# Fitting a nanobody to a bacterial nucleotidyltransferase domain

The site on this bacterial nucleotidyltransferase domain-containing protein poses a mixed chemical problem. Helices, strands and loops bring hydrophobic side chains, charges and backbone polar groups close together, and any polar group a binder buries must give up its contact with water.

Target sequence: MAATLTRDVEEVRRIVLDALRGQAARVFLFGSYARGEARPTSDIDVAILPVAPLTRGTLSLLRERLEESSVASEVDLVDLSDADEALRARVFQEGIEWSASGSV

Starting nanobody (VHH, 118 residues): QVQLVESGGGLVRPGGSLRLSCAASGSIESFDAMGWYRQAPGKQRELVARIDSRGITTYADSVKGRFTISRDNAKNAVYLQMNSLKPEDTAVYYCNAISTNYEYSVYWGQGTQVTVSS

Predicted starting complex, target first:
């Protein structure tokens, strides 16, 4: 049996990857969506792991774009460079990594 | 349409082994995560084992050291090797898969019965 819960996750993925285009970062979906346990009211949890320093203001602008978007779900954006060890370990273990370049 | 097809369940004596198989059919790319859940009568469905596209595995505490999850990318399949089976492992086992590449989707198999009894 298959279930598609929302298009919001796909839209969030596109907004996040577009905002990080050209920057060295890894992106993960985590939380209930990554565990397959999401409900219609669940937050969409996204983690960013900068591999190199992001351009100043990148995350603030990304948060603003997500808030102004058509995405109905609340999006929680976490910078893993600022996260404690427990959160980083959880994201690495349960997270689903999104690729900016699905072609290469 | 993606369909998950489970096989390999059955009746086994305590201490025995079974290997569950789950193969995906359809035109979807490989999944970001695949795994097994189980549900015994009167209990809630629980995660047994999960493997993601990086090869990272997660196991329920009750099965660690006895069960091994693996995947075969060429066959788009996931397997659960269950050793040292106990009566407490008796349940319906469900295959699960998650894809986020184009549209968030959660897929469940129909389930296969595993019964561990003398």
């Amino acid at each position: 049996m298959a279930a598609t819960l929302t298009r919001d996750v796909e839209e969030v993925r596109r907004i996040v990857l577009d905002a990080l285009r050209g920057q060295a970062a890894r992106v993960f979906l985590f939380g209930s969506y990554a565990r397959g346990e999401a409900r219609p009211t669940s937050d969409i949890d996204v983690a960013i792991l900068p591999v190199a320093p992001l351009t100043r203001g990148t995350l603030s602008l990304l948060r603003e774009r997500l808030e102004e978007s058509s995405v109905a779900s609340e999006v929680d954006l976490v910078d893993l460079s600022d996260a404690d060890e427990a959160l980083r370990a959880r994201v690495f273990q349960e997270g689903i990594e999104w690729s900016a370049s699905g072609s290469v | 349409q993606v369909q998950l097809v489970e096989s390999g369940g059955g009746l086994v004596r305590p201490g025995g082994s079974l290997r569950l198989s789950c193969a995906a059919s359809g035109s979807i790319e490989s999944f970001d995560a695949m795994g097994w859940y189980r549900q015994a009568p009167g209990k809630q469905r629980e995660l047994v084992a999960r493997i993601d596209s990086r090869g990272i595995t997660t196991y329920a505490d009750s099965v660690k050291g006895r069960f091994t999850i693996s995947r075969d990318n060429a066959k788009n399949a996931v397997y659960l090797q269950m050793n040292s089976l106990k009566p407490e492992d008796t349940a319906v086992y469900y295959c699960n898969a998650i894809s986020t590449n184009y549209e968030y989707s959660v897929y469940w198999g129909q389930g296969t019965q595993v019964t561990v009894s003398s």

Numbering runs sequentially along each chain and follows no antibody scheme. All structures and binding outcomes here are computational predictions, with no assay behind them. Every mutation is made in the binder, on the best design so far, which is called the parent sequence.

## Trial 1: leucine in place of Thr100

Predicted affinity goes down with leucine in place of Thr100. In the parent sequence, this CDR3 threonine hydrogen bonds to target Trp98. Leucine is larger and has no hydroxyl, so a lost bond or crowding could be responsible. The variant has no reliable modelled pose to distinguish these possibilities, and Thr100 stays.

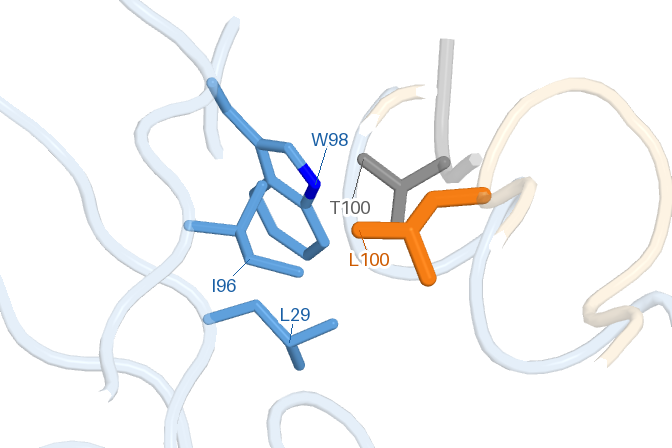
Leucine in place of Thr100, with the old side chain gray, the new one orange, and target Leu29, Ile96 and Trp98 blue. Throughout, dashed lines are the polar contacts of just the one model drawn; the text counts only contacts that most of the models share.

## Trial 2: histidine in place of Ile56

If the binder takes histidine in place of Ile56, the complex is expected to form about as readily. The CDR2 isoleucine rests against target Phe92, whereas the more polar histidine finds no lasting partner. That particular hydrophobic contact therefore seems to contribute little. With nothing gained, the parent sequence is unchanged.

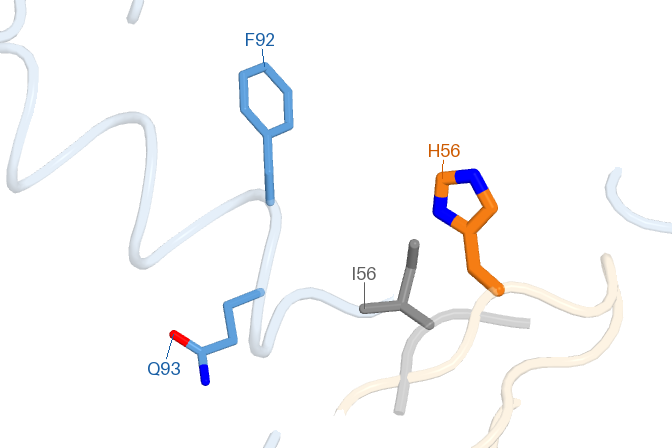
Histidine in place of Ile56, with target Phe92 and Gln93.

## Trial 3: tyrosine in place of Arg54

With tyrosine in place of Arg54, predicted recognition of the target is poorer than in the parent sequence. This CDR2 arginine sits near target Arg26, so removing its positive charge might relieve repulsion. However, the variant cannot be placed on the target with confidence. A rigid aromatic ring may fit badly here, though no contacts confirm that. Arg54 is retained.

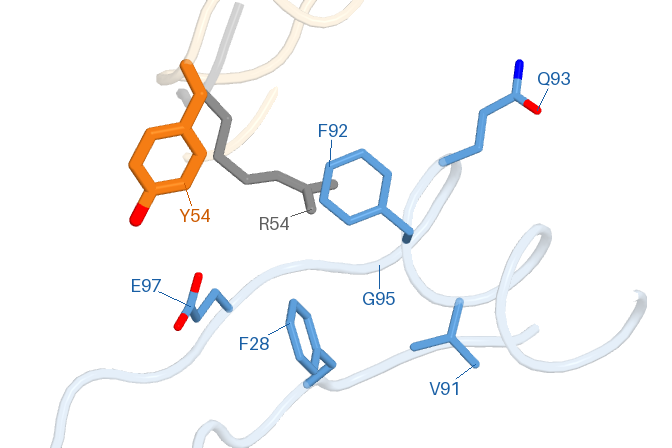
Tyrosine in place of Arg54, overlaid on the earlier design's pose, with target Phe28, Phe92, Gly95 and Glu97.

## Trial 4: tryptophan in place of Tyr104

The computed effect of tryptophan in place of Tyr104 is greatly reduced target engagement. The CDR3 tyrosine lies against target Val9 and Tyr33 and hydrogen bonds to the backbone of the latter. Tryptophan is also aromatic, but it is wider and holds its hydrogen bond donor elsewhere. The variant's pose is uncertain, so a shape mismatch is only an inference. The mutation is dropped.

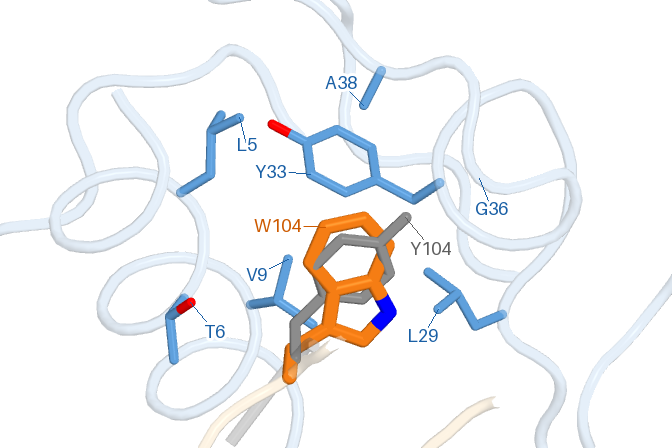
Tryptophan in place of Tyr104, with target Leu5, Thr6, Val9 and Tyr33.

## Trial 5: asparagine in place of Asp52

The predicted verdict on asparagine in place of Asp52 is much improved binding. The CDR2 aspartate has no consistent target contact, while asparagine hydrogen bonds to the backbone of target Gly95. The side chains are nearly the same shape, but an amide can donate to a backbone carbonyl and a charged carboxylate cannot. The amide is also cheaper to bury, and either difference could explain the gain.

Other contacts reorganize too. Binder Arg50 gives up hydrogen bonds to the backbone of target Ala34 and Glu94, settles against target Arg35 and forms a salt bridge with target Glu37. The binder's framework Tyr37 gains a hydrogen bond to that same glutamate. Asn52 joins the parent sequence.

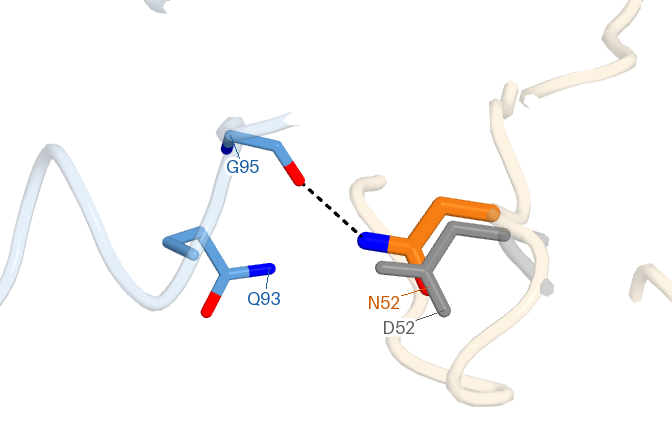
Asparagine in place of Asp52, with target Gln93 and Gly95.

## Trial 6: glycine in place of Tyr102

Incorporating glycine in place of Tyr102 is predicted to boost affinity. This CDR3 position only grazes target Glu10 and Arg13, before and after. Next door, binder Asn101 gains a hydrogen bond to target Arg13, while binder Glu103 loses a salt bridge to target Arg7. That trade does not clearly explain the improvement, but glycine's backbone freedom may let the loop settle more comfortably. Gly102 is carried forward.

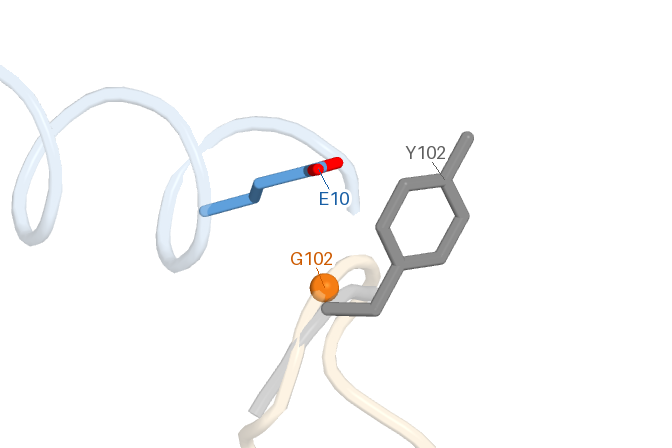
Glycine in place of Tyr102, with target Glu10.

## Trial 7: isoleucine in place of Arg54 and arginine in place of Ile56

For the variant with isoleucine in place of Arg54 and arginine in place of Ile56, predicted affinity goes up. In the current parent sequence, Arg54 hydrogen bonds to the backbone of target Phe92 and Gly95, and Ile56 leans on target Gln93. Afterwards, Ile54 packs against target Phe92, and Arg56 lies along target Phe92 and Gln93.

Binder Asn52 also gains hydrogen bonds to the backbone of target Phe92 and Gln93, and binder Ala33 meets target Ile96. Plausibly, CDR2 now covers the phenyl ring while leaving the nearby backbone to the asparagine. Neither mutation can take sole credit, and both enter the parent sequence.

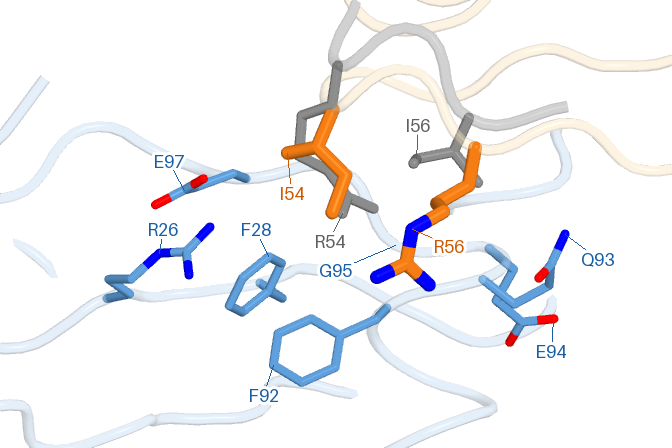
Isoleucine in place of Arg54 and arginine in place of Ile56, with target Arg26, Phe92, Gln93 and Gly95.

## Trial 8: histidine in place of Ser53

If the binder takes histidine in place of Ser53, the complex is expected to form far less readily. The CDR2 serine nestles against target Ile96 and hydrogen bonds to the backbone of target Glu97. Histidine merely brushes target Glu97 and Ser99, and the binder shifts position, probably because the ring does not fit.

Binder Tyr37 loses its hydrogen bonds to target Arg35 and Glu37, and binder Arg50 returns to the backbone of target Ala34 and Glu94. A new salt bridge from binder Asp32 to target Arg13 apparently cannot compensate. Ser53 stays.

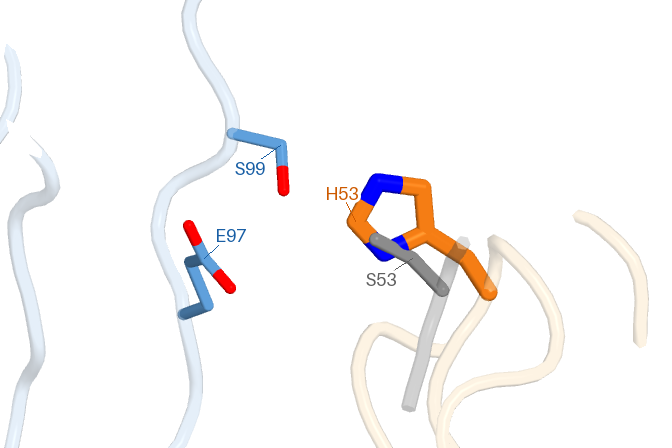
Histidine in place of Ser53, with the old binder overlaid on the new pose beside target Glu97 and Ser99.

## Trial 9: threonine in place of Ile54

With threonine in place of Ile54, modelled recognition of the target is much poorer than in the parent sequence. Threonine keeps isoleucine's branching but is shorter and polar, and the packing against target Phe92 disappears. Binder Asn52 also loses its bonds to the backbone of target Phe92 and Gln93, and binder Ala33 leaves target Ile96. This suggests that hydrophobic contact at position 54 helps seat the surrounding loop. Ile54 is kept.

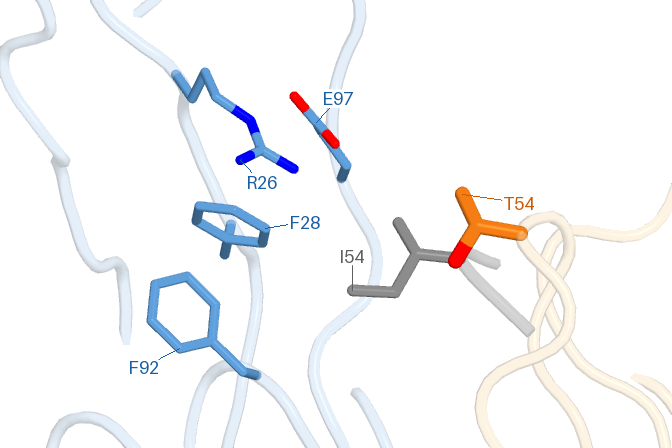
Threonine in place of Ile54, with target Arg26, Phe28, Phe92 and Glu97.

## Trial 10: threonine in place of Asn52 and leucine in place of Gly102

The computed effect of threonine in place of Asn52 together with leucine in place of Gly102 is sharply reduced target engagement. Asn52 hydrogen bonds to the backbone of target Phe92, Gln93 and Gly95, whereas threonine scarcely reaches that glycine. Binder Ala33 and Ser53 come away from target Ile96, and the serine loses its bond to target Glu97.

Leu102, like the glycine, only skims target Glu10. The contacts point toward position 52, but this trial cannot separate the mutations. Neither is kept.

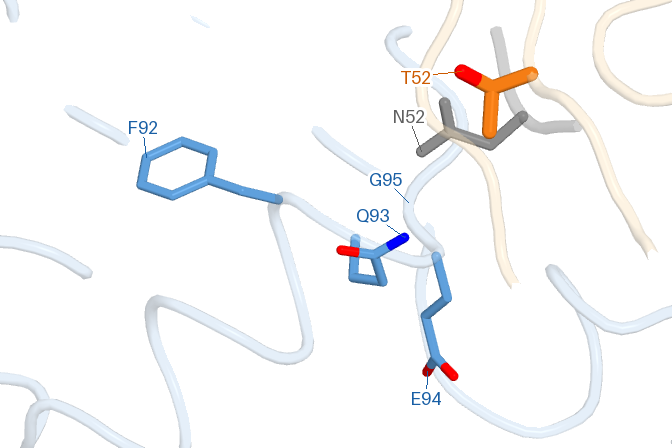
Threonine in place of Asn52, with target Phe92, Gln93, Glu94 and Gly95.

## Trial 11: aspartate in place of Thr100

The predicted verdict on aspartate in place of Thr100 is much weaker binding. In this parent sequence, the threonine fits against target Ile96 and Trp98 and hydrogen bonds to the tryptophan. Aspartate can accept a hydrogen bond, but it lacks the methyl group and would bring a charge against hydrophobic side chains. That is a plausible cost, although the variant yields no trustworthy pose. Thr100 remains.

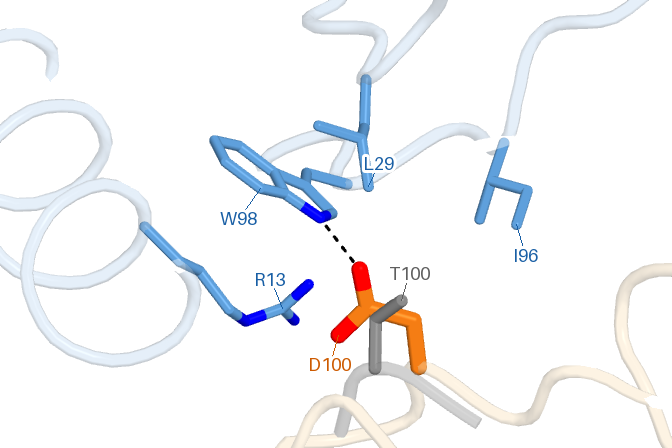
Aspartate in place of Thr100, with target Arg13, Leu29, Ile96 and Trp98.

## Trial 12: tyrosine in place of Thr58

Incorporating tyrosine in place of Thr58 is predicted to reduce affinity greatly. The CDR2 threonine hydrogen bonds to target Gln93, with which tyrosine makes only glancing contact. Both residues have a hydroxyl, but tyrosine holds it much farther from the backbone and probably overshoots. The salt bridge from binder Arg50 to target Glu37 also goes, as does the packing of binder Ser53 against target Ile96. The parent sequence keeps Thr58.

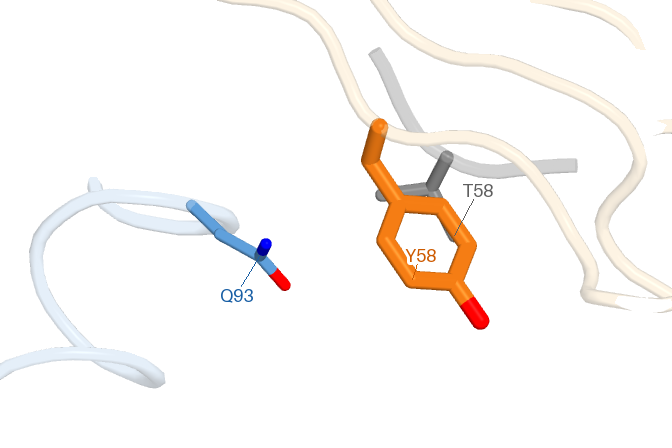
Tyrosine in place of Thr58, with target Gln93.

## Trial 13: alanine in place of Gly102

Predicted affinity goes down with alanine in place of Gly102. Either residue has only marginal contact with target Glu10, but in the variant, binder Glu103 loses its hydrogen bond to target Thr6. Since a small methyl and a large tyrosine ring each compare unfavorably with glycine, this position probably acts through the conformation of CDR3. Gly102 stays.

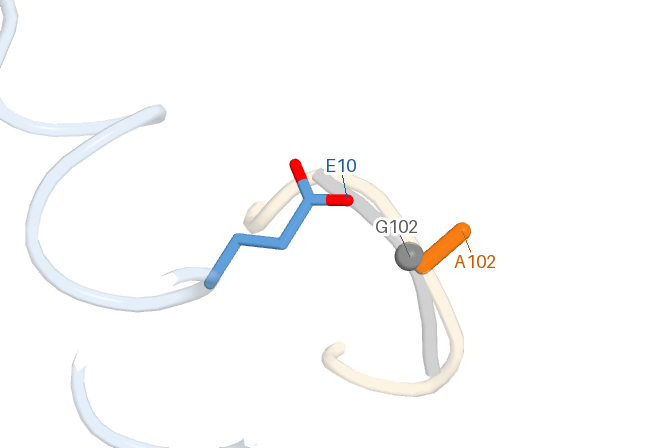
Alanine in place of Gly102, with target Glu10.

## Trial 14: glycine in place of Tyr104

If the binder takes glycine in place of Tyr104, the complex is expected to form much less readily. The tyrosine now sits among target Met1, Thr6, Val9 and Tyr33, still bonded to the backbone of that target tyrosine. Glycine removes ring and hydroxyl together, and no dependable pose emerges. Taken with the tryptophan result, this suggests an anchor that relies on tyrosine's particular shape and chemistry. The mutation is discarded.

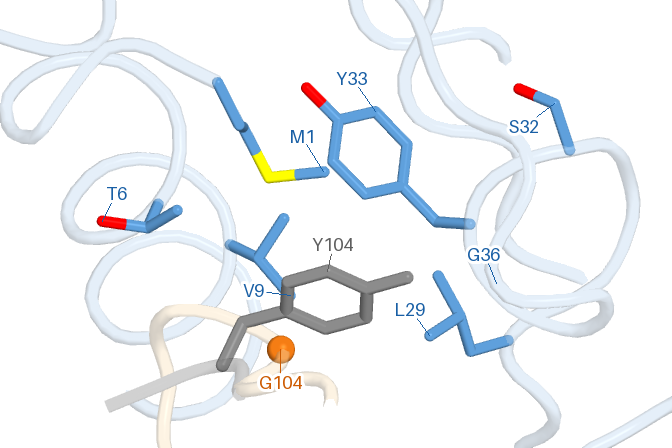
Glycine in place of Tyr104, overlaid on the earlier design's pose, with target Met1, Thr6, Val9 and Tyr33.

## Trial 15: aspartate in place of Ser53 and lysine in place of Gly102

With aspartate in place of Ser53 and lysine in place of Gly102, predicted recognition of the target is far poorer than in the parent sequence. Asp53 loses serine's hold on target Ile96 and Glu97 and only grazes target Ser99. Lys102 hardly meets target Glu10, despite their opposite charges.

The binder shifts, with contact changes resembling those of the His53 variant. Its Tyr37 lets go of target Arg35 and Glu37, its Arg50 bonds to the backbone of target Ala34 and Glu94, and its Asp32 trades packing against target Ile96 for a salt bridge to target Arg13. The resemblance implicates position 53, though losing the glycine may also contribute. Neither mutation is carried forward.

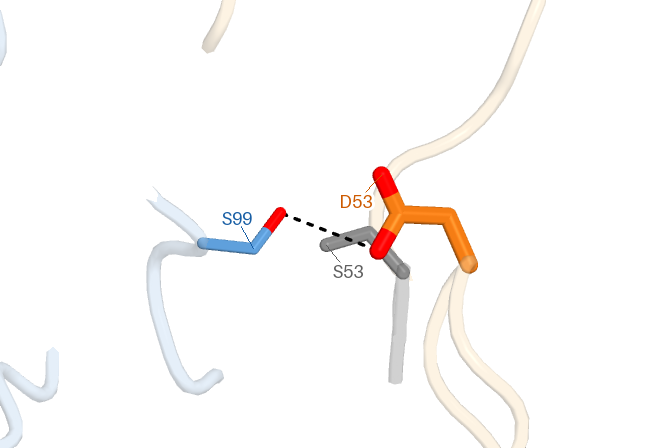
Aspartate in place of Ser53, with the old binder overlaid on the new pose beside target Ser99.

## Trial 16: leucine in place of Ser53

The computed effect of leucine in place of Ser53 is a large fall in target engagement. Target Ile96 might look like a natural partner for leucine, yet the new side chain makes no stable contact and cannot replace serine's hydrogen bond to target Glu97. Binder Asn52 also loses its bonds to the backbone of target Phe92, Gln93 and Gly95. The extra bulk probably props CDR2 away from the surface, and Ser53 is retained.

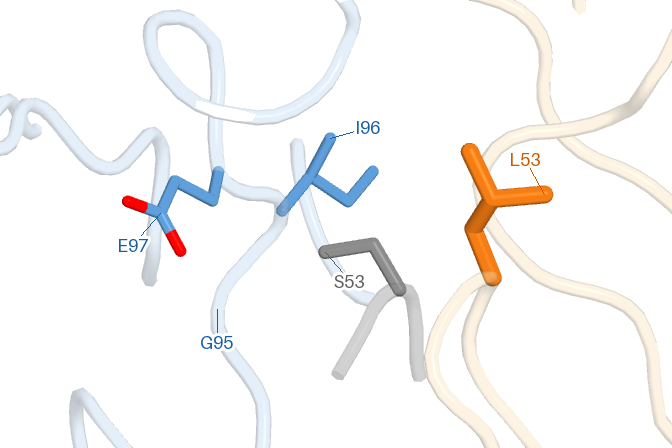
Leucine in place of Ser53, with target Gly95, Ile96 and Glu97.

## Trial 17: serine in place of Thr57

The predicted verdict on serine in place of Thr57 is essentially unchanged binding. This CDR2 residue hydrogen bonds to target Gln93 through its own backbone, and serine preserves that bond. The missing methyl group appears to matter little. The parent sequence stays as it is.

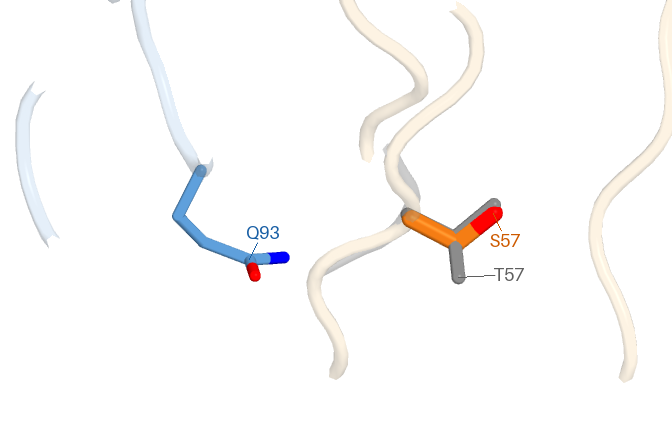
Serine in place of Thr57, with target Gln93.

## Trial 18: threonine in place of Asn52

Incorporating threonine in place of Asn52 on its own is predicted to reduce affinity sharply. The hydrogen bonds to the backbone of target Phe92, Gln93 and Gly95 give way to a faint contact with that glycine. Binder Ser53 leaves target Ile96, and binder Tyr37 and Glu103 lose their bonds to target Glu37 and Thr6, respectively. New packing between binder Tyr107 and target Ala2 does not appear to make up for this.

Threonine here is thus enough for a large predicted loss without the leucine of trial 10, probably because its hydroxyl lacks the amide's reach and geometry. Asn52 stays.

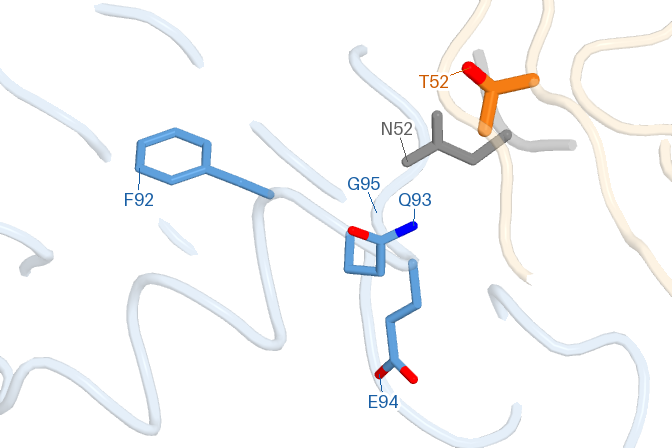
Threonine in place of Asn52 as a single mutation, with target Phe92, Gln93, Glu94 and Gly95.

## The resulting design

The best design comes from trial 7 and is predicted to bind far better than the start, with a confidently modelled interface. It carries asparagine in place of Asp52, isoleucine in place of Arg54, arginine in place of Ile56 and glycine in place of Tyr102.

Final sequence: QVQLVESGGGLVRPGGSLRLSCAASGSIESFDAMGWYRQAPGKQRELVARINSIGRTTYADSVKGRFTISRDNAKNAVYLQMNSLKPEDTAVYYCNAISTNGEYSVYWGQGTQVTVSS

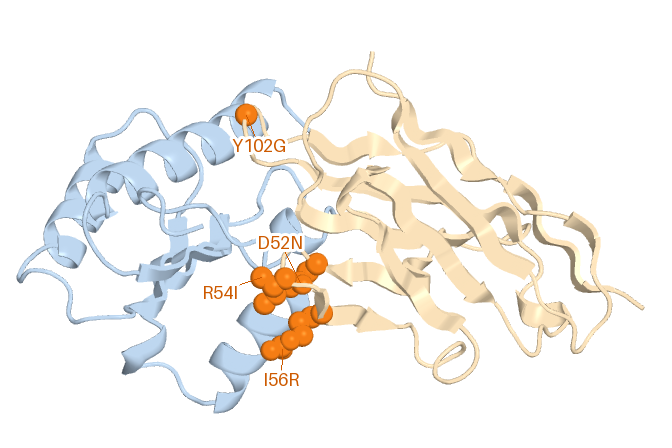
The whole final complex, with the target pale blue, the binder pale orange and the side chains that differ from the start as orange spheres.

## What this target wants from a binder

The predictions favor a CDR2 that fits closely along the target from Phe92 to Glu97. On the binder, that means a neutral amide at 52 to bond with target backbone, a small hydroxyl side chain at 53, an aliphatic side chain at 54 against target Phe92, and a short hydroxyl side chain at 58 for target Gln93. Positions 56 and 57 appear more tolerant, on limited evidence. Alongside, binder Tyr37 and Arg50 engage target Arg35 and Glu37, apparently depending on how CDR2 sits.

In CDR3, the predictions favor threonine at 100, which offers target Ile96 and Trp98 compact packing plus a hydroxyl. They also favor glycine at 102, probably for loop shape, and tyrosine at 104 against target Val9 and Tyr33.

They disfavor aspartate or threonine at 52, bulk and probably negative charge at 53, threonine or tyrosine at 54, tyrosine at 58, leucine or aspartate at 100, added side chains at 102, and tryptophan or glycine at 104. At this site, sharing a chemical class seems a poor guide to substitution: predicted binding follows the reach of each side chain and where it places its hydrogen bonding groups.